# Minibinder mutations against an unannotated Actinomycetes protein

The target is an unannotated protein from Actinomycetes, possibly a single domain of it.

Target sequence: MIAVLALPVALLLGGCSDDAEAPATGSSQSPEPSGSTGGEVPDAADDSEAALAETWGDVEDPATMKVPLKSVDGVESVRVWEGSRFRVTPSAVIVAVPSPDRSSFQTLTLGSDTLAAMPDSEAEVRYWARSSGLLKGRAEVLDPVVVDGLELQHARGSNEVEIVDGYLYSDGEISYRVIFTTPLDYTEAQRDEAIGQVMATLEFE

Starting binder sequence: MSFDEDLEELVNSVERDGYGNPSEESLKKAKAFIKKYPNSLKIFGAPENSDNLETLFLRHAQVYYEFYQ

In silico complex, binder last:
Amino acid sequence: MIAVLALPVALLLGGCSDDAEAPATGSSQSPEPSGSTGGEVPDAADDSEAALAETWGDVEDPATMKVPLKSVDGVESVRVWEGSRFRVTPSAVIVAVPSPDRSSFQTLTLGSDTLAAMPDSEAEVRYWARSSGLLKGRAEVLDPVVVDGLELQHARGSNEVEIVDGYLYSDGEISYRVIFTTPLDYTEAQRDEAIGQVMATLEFE
Amino acid sequence: MSFDEDLEELVNSVERDGYGNPSEESLKKAKAFIKKYPNSLKIFGAPENSDNLETLFLRHAQVYYEFYQ
């Protein structure tokens, strides 16, 4: 039974909440005076020339189970959690792992769309965050992630039983929609491990 | 039609978009199923007091059908 993930947790806090390598001086995260506004910010051109570091590039136990991808244009490969069941729709595959108490589940929705792609990934994530039936119209946009060389926008919300993480991409011609749900009682490390096990295997055409 | 037959029909008829959102018709089917079988909320483990009840119900019904019956 792989669904019980007792995992070391250390990576969760270091990656998400504290990007500053400054010593523990206890000072505010805000730079004082206008130093943050006094210089030219580096432009995005340097990032577009360099390969972006994969968010889940060093996952120890990637997922192993294959699912059909005929309805998910532009996705070359993915693996999902062992013991999952799935259902194929015209534009997505829906994957679920059972929970002993039946009240919340570890799930993936993996979809794509070439007919209704938003103009860019920020538009895609804003649309999803406002329109999802799982989020009560509420979600917080978080830092983007990098998966198989693509930068996906990330938003998170919750409902009565789960945390919902959406990872959305669009270039205006195709969109990718990678949406996870995880039980509320997962730690952040358990949540990141479950997501990373799948995301580490995801490959786009 | 029996509960098991109705559940199979419900789960197999749900339509979802590329975000996984159920169609309006699928949500209507969920509402009708809950009205016909009110104790199914507890059986499937779906929350009874949710603003997103039909959406969550459909996911819980699917997992119950796939894993627990």

Every structure here is a prediction, and every effect on binding is computed from those structures rather than measured.

## Trial 1: Y64W, Y65N and F67M

Is the Y64W/Y65N/F67M variant predicted to bind better than, worse than or the same as the reference, the best design so far?

Far worse, so the starting design remains the reference. In the binder's fourth helix, F67 lies against target S84, R85, A96 and P98, while M67 keeps only P98. W64 merely grazes target R102, where Y64 rested, and position 65 stays marginal. The binder shifts, and no single mutation can be blamed.

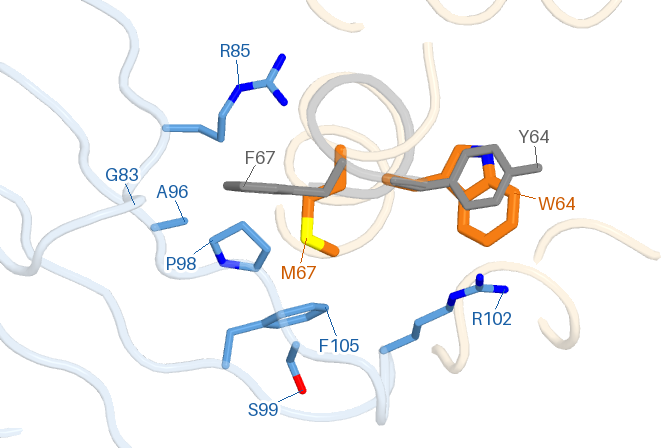
F67M and Y64W near target R85, A96, P98 and R102, with old side chains gray, new ones orange and target residues blue. The close-ups each come from a single predicted structure, whose polar contacts are dashed; the text goes by what most predictions agree on, which may be fewer bonds.

## Trial 2: L56Y

Where does L56Y stand relative to the reference in predicted binding?

Far behind. The fourth-helix leucine rests on target N159; tyrosine adds a hydrogen bond there and reaches L134 and V161. However, the binder moves, breaking hydrogen bonds from its Y19 to target R177 and its S50 to target E160. Accommodating the long, polar-tipped ring may cost more than it gains.

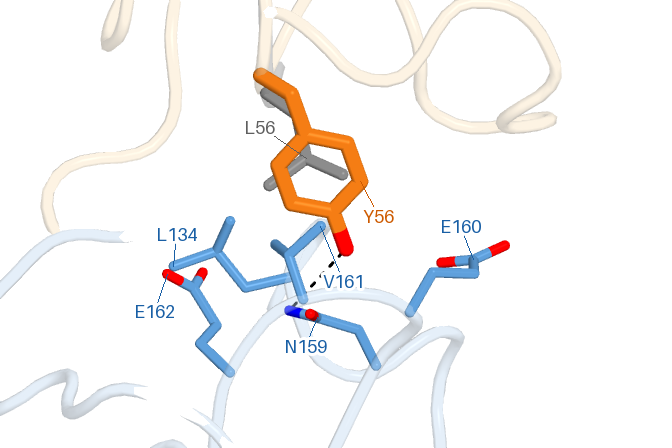
L56Y beside target L134, N159 and V161.

## Trial 3: D17N, Y19L and S50A

If we swap in D17N, Y19L and S50A, is the binder expected to hold on any differently?

Yes, it loses much of its predicted hold, and no reliable placement emerges. All three are loop positions. D17 only skims target S91, but S50 hydrogen-bonds to target E160, and Y19 bonds to target E124 and R177 while nestling against Y127, W128 and L168. Leucine and alanine cannot make those side-chain bonds, which plausibly contributes.

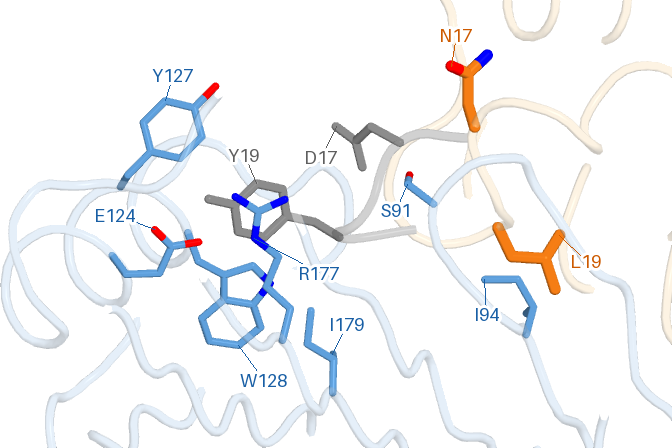
Y19L and D17N, laid onto the earlier design's pose, near target S91, E124, Y127, W128 and R177.

## Trial 4: R16E

Is R16E better, worse or a tie in predicted binding?

Worse. The loop arginine only brushes target I94, and glutamate finds no lasting partner. The binder repositions, losing the bonds from its Y19 to target R177 and its H60 to the target's S103 backbone. So faint an original contact does not explain the drop.

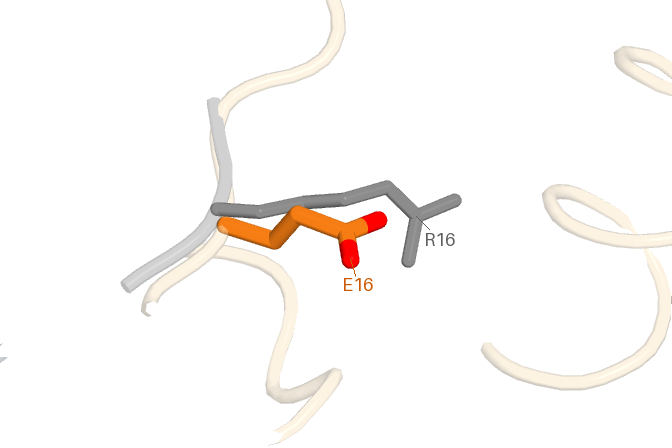
R16E, with the old binder laid onto the new pose and no target residue close enough to draw.

## Trial 5: I43L, F44Q and S50D

How does I43L/F44Q/S50D compare with the reference in modelled binding?

It falls far behind. In the third helix, L43 lacks the backbone bond that I43 makes to target R102, and position 44 remains peripheral. In the loop, D50 replaces serine's hydrogen bond to target E160 with a like charge nearby. Repulsion is a reasonable suspect, though it is not tested alone.

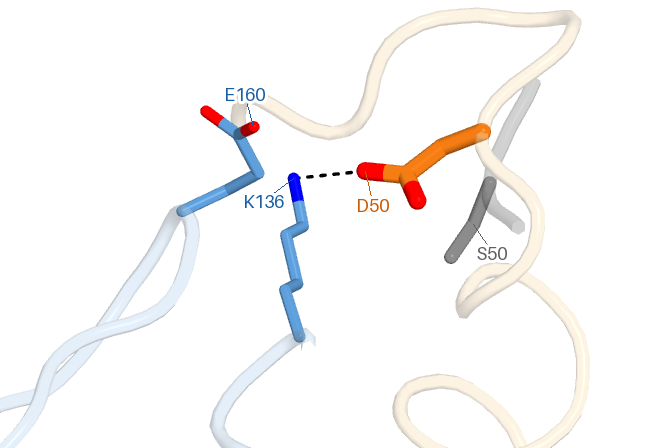
S50D near target K136 and E160.

## Trial 6: N12D and E66S

Do N12D and E66S change the binder's predicted grip?

Yes, it weakens. Both positions face target R87. In the first helix, D12 turns a hydrogen bond into a salt bridge; in the fourth, S66 trades a salt bridge for a hydrogen bond and adds a backbone bond to target R85. Moving the negative charge apparently makes an uneven exchange.

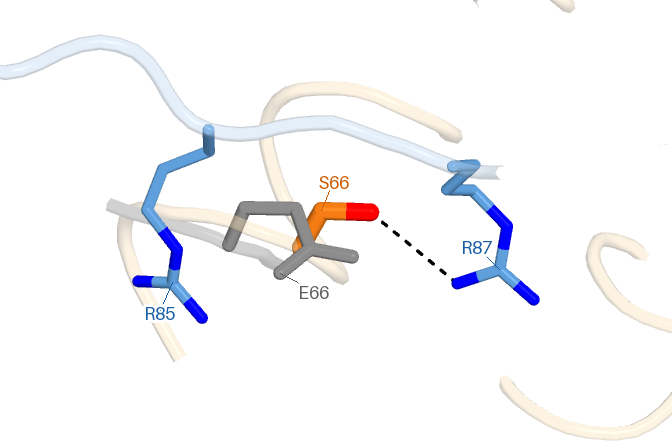
E66S beside target R85 and R87.

## Trial 7: V11T, Y19F and D51L

Would you call V11T/Y19F/D51L better, worse or tied in computed binding?

Worse. F19 retains most of tyrosine's contacts but, lacking the hydroxyl, cannot hydrogen-bond to target E124 or R177. Position 11 still just skims target R87. In the loop, the once marginal position 51 meets target R138 and bonds through its backbone to E160. The binder shifts, and these gains seem not to cover the losses.

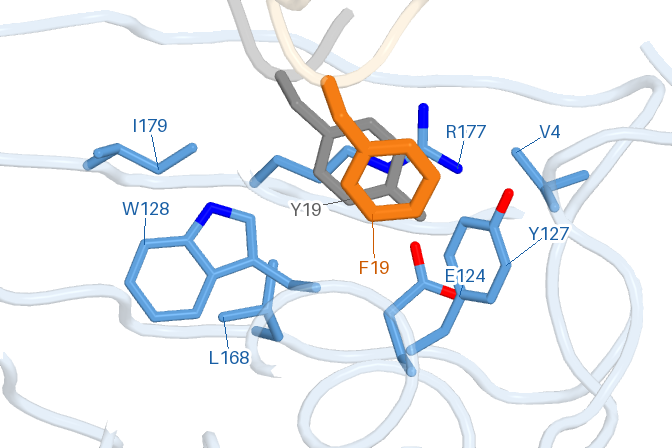
Y19F among target E124, Y127, W128 and R177.

## Trial 8: N49L

Where does N49L rank against the reference in expected binding?

Behind it. Either side chain at this loop position only grazes target E160, so local contacts offer no explanation. Elsewhere, binder Y19 and H60 lose their bonds to target R177 and S103, suggesting an indirect effect.

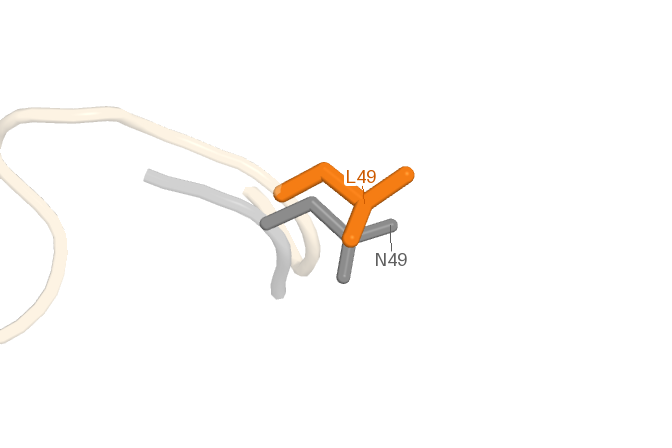
N49L, with no target residue close enough to draw.

## Trial 9: Y19F and N52W

With Y19F and N52W swapped in, does the modelled hold change?

Yes, it loosens. The loop residue W52 spreads over target L134, K136, R138, N159 and E160, but gives up asparagine's bond to the G133 backbone. F19 stays against target Y127 and W128 without its hydrogen bonds. Both Y19F variants fall short, hinting that the hydroxyl matters, although neither isolates it.

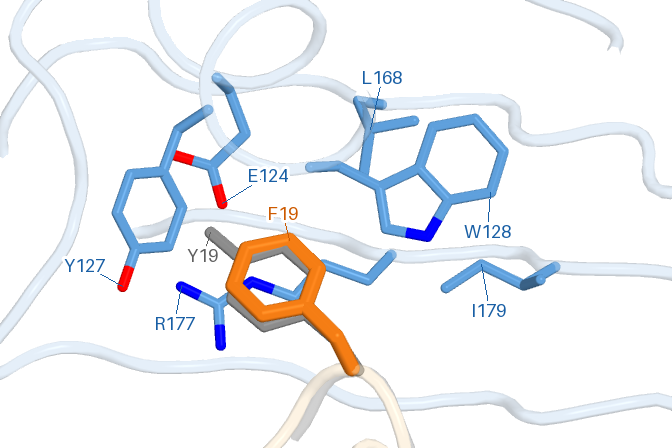
Y19F beside target E124, Y127, W128, R177 and I179.

## Trial 10: D17S and F67W

Is D17S/F67W predicted to be better, worse or a tie?

Far worse. S17 loses aspartate's faint contact with target S91. W67 keeps target R85 and P98 but leaves S84 and A96. The binder shifts, and its Y19 parts from target E124 and Y127. The larger ring may unsettle even this distant patch, though D17S sits close to Y19 and could also be responsible.

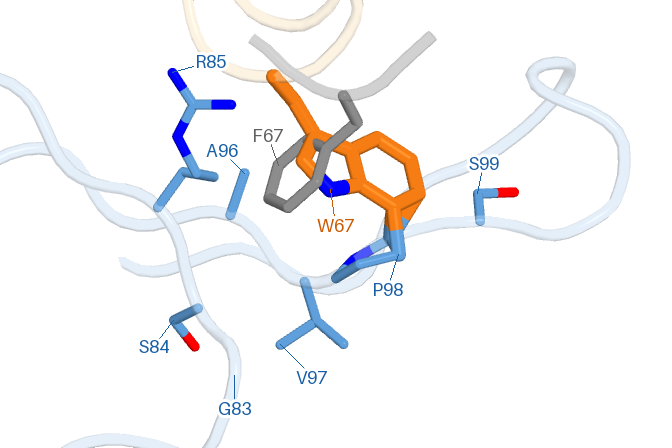
F67W near target S84, R85, A96 and P98.

## Trial 11: S50M, R59E and E66G

Where does S50M/R59E/E66G stand in predicted binding?

Far behind the reference, with no dependable bound arrangement. The mutations remove binder S50's hydrogen bond to target E160, R59's salt bridge to target E162 and E66's salt bridge to target R87. Glutamate at 59 would probably repel E162, and glycine may weaken the fourth helix, but their shares cannot be separated.

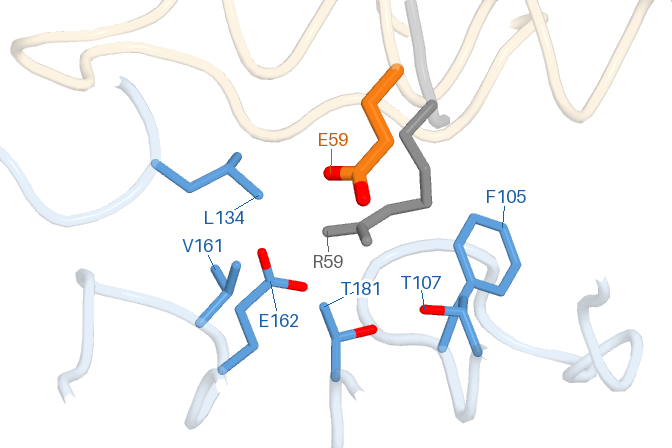
R59E near target F105, T107 and E162.

## Trial 12: H60Y and E66Q

Is the binder expected to hold on differently with H60Y and E66Q?

Yes, less firmly. In the fourth helix, H60 rests on target F105 and bonds to the S103 backbone, whereas Y60 turns to V161 and E162. Q66 still touches target R87 but is uncharged. The lost salt bridge and an accompanying shift of the binder may both count.

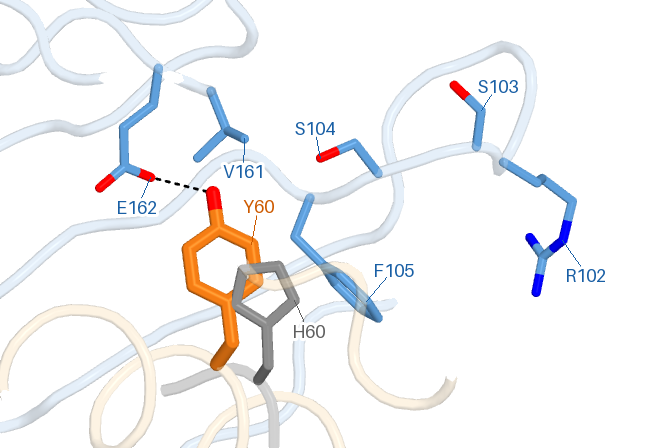
H60Y among target S103, F105, V161 and E162.

## Trial 13: F67T

Does F67T come out better, worse or tied in predicted binding?

Better, and it becomes the reference. Of phenylalanine's target partners, S84, R85, A96 and P98, the small threonine keeps only P98. Binder Y68 also lets go of target P98 and S99. The contacts do not account for this improvement.

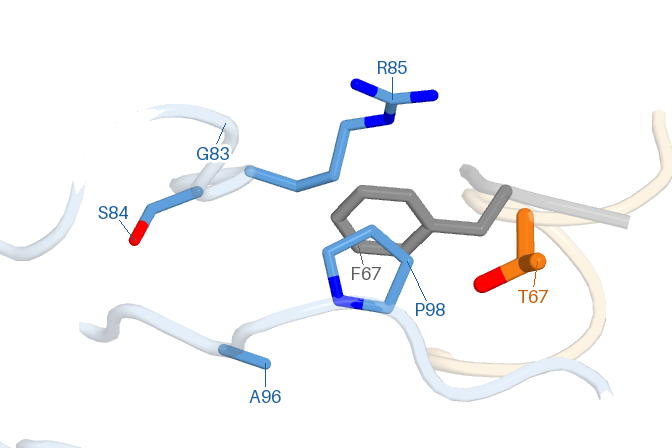
F67T near target S84, R85, A96 and P98.

## Trial 14: L56F and Q62F

Where does L56F/Q62F stand against the reference, which now carries T67, in modelled binding?

Ahead, and both mutations are kept. L56 touches target L134 in this reference, and F56 extends to V161 and E162. Further along the helix, Q62 meets only target R87, while F62 covers R85, F86, R87 and A96. Both rings probably bury more nonpolar surface, but neither earns the credit alone. The contrast with L56Y could reflect the absent hydroxyl or the other mutations present.

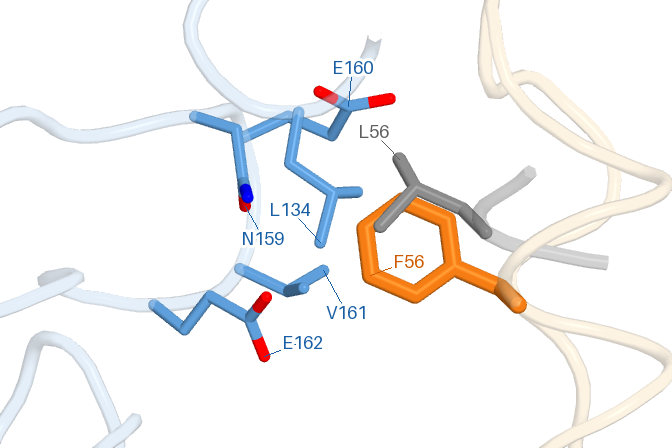
L56F beside target L134, V161 and E162.

## Trial 15: E66Q

If we swap in E66Q alone, does the predicted hold differ?

Yes, it drops sharply. Q66 still lies against target R85 but loses the backbone bond to it and the salt bridge to R87. Binder N12's bonding to R87 also rearranges. Glutamine is nearly the same shape as glutamate, so the negative charge is probably what this arginine-rich strand favors.

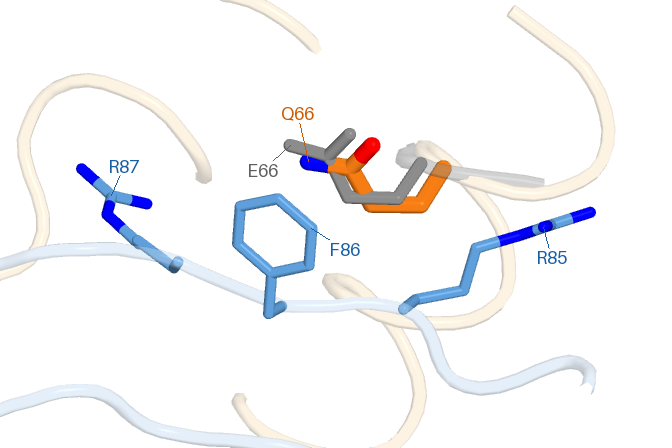
E66Q beside target R85, F86 and R87.

## Trial 16: T55S, R59M and T67F

Is T55S/R59M/T67F better, worse or a tie in computed binding?

Better, and it takes over as the reference. S55 gives up threonine's contact with target L134. M59 drops arginine's salt bridge to target E162 and its contact with F105, lying instead on I94 and T107, which plausibly suit a nonpolar chain. The restored F67 covers target S84, R85, A96, V97 and P98. The binder shifts, and the gain belongs to the combination, so phenylalanine's value at 67 may depend on its surroundings.

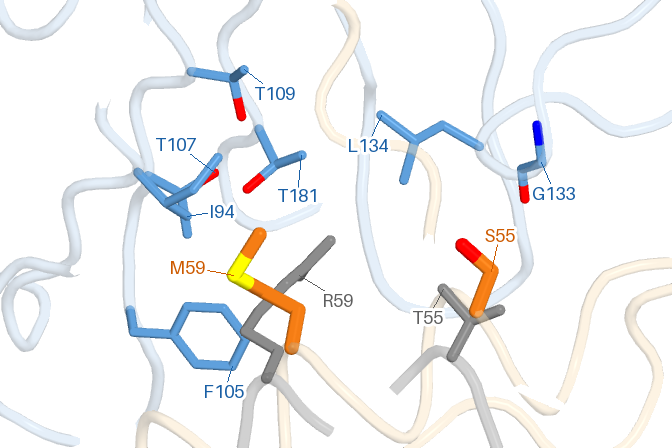
R59M and T55S near target I94, F105, T107 and L134.

## Trial 17: F67W and Y68M

How does F67W/Y68M rank against the updated reference in predicted binding?

Behind it. W67 leaves target S84, R85, A96 and V97 to lie along P98, S99 and P100. M68 loses tyrosine's bond to the target's R102 backbone and finds no stable replacement. As in trial 10, tryptophan may be too bulky for this site, though it again has a companion mutation.

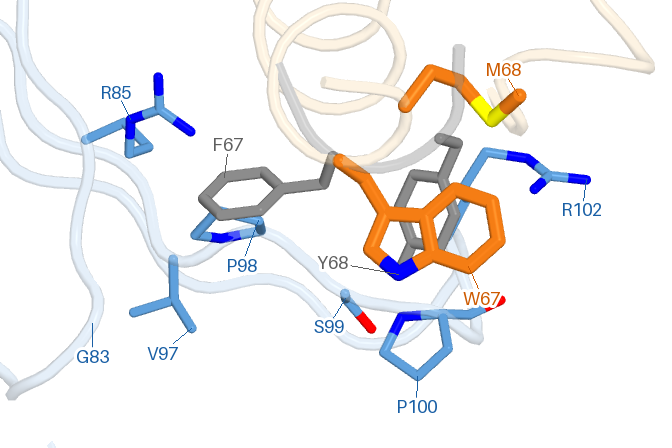
F67W and Y68M near target R85, V97, P98, P100 and R102.

## Trial 18: F62E and E66Y

Do F62E and E66Y alter the binder's expected grip?

Yes, it weakens greatly. E62 makes no lasting contact where phenylalanine covered target R85, F86, R87 and A96. Y66 hydrogen-bonds to target R85 and R87 but cannot reproduce glutamate's salt bridges to them, and the binder moves. The ring and the acid do not appear interchangeable between these positions.

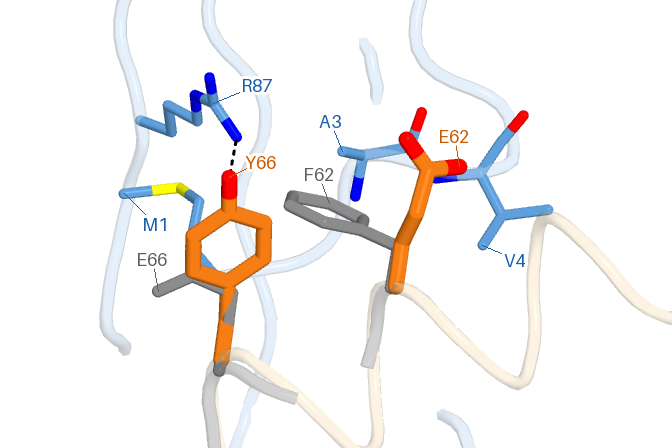
F62E and E66Y, with the old binder laid onto the new pose, near target M1, A3, V4 and R87.

## What the predictions favor

The best design comes from trial 16 and carries T55S, L56F, R59M and Q62F, with position 67 back to phenylalanine. It is predicted to bind far better than the start, with a confidently modelled interface.

Final binder sequence: MSFDEDLEELVNSVERDGYGNPSEESLKKAKAFIKKYPNSLKIFGAPENSDNLESFFLMHAFVYYEFYQ

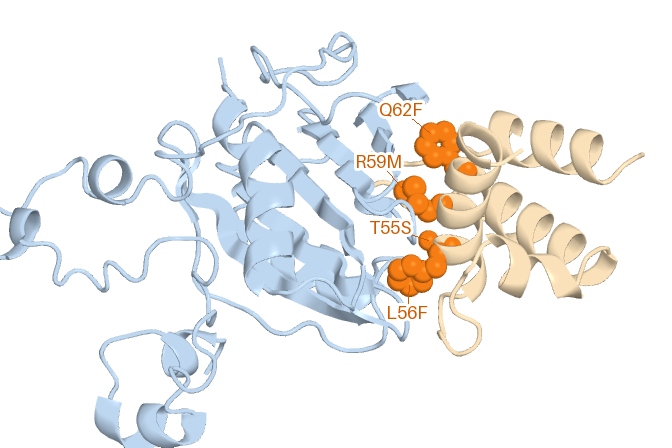
The final complex, with the target pale blue, the binder pale orange and side chains that differ from the start as orange spheres.

The predictions favor a largely nonpolar face on the binder's fourth helix: F56 against target L134 and V164, M59 against I94 and T107, V63 against F105, F62 over R85 to R87 and A96, and F67 beside A96 to P98. The new residues arrive in groups, so their individual worth is uncertain, and threonine is also favored at 67 in an earlier setting.

Around that face, the models favor specific polar partners. An acid at binder position 66, facing target R85 and R87, has the most direct support. Tyrosine at 19 offers a ring to target Y127 and W128 and a hydroxyl to E124 and R177. Binder N12, H60 and Y68 hydrogen-bond to target R87, E162 and the R102 backbone, respectively.

The predictions disfavor neutralizing binder E66 and, as single mutations, L56Y, R16E and N49L. Less directly, they argue against replacing Y19, putting tryptophan at 67, or placing acids at 50, 59 or 62, where the first two approach the target's own E160 and E162.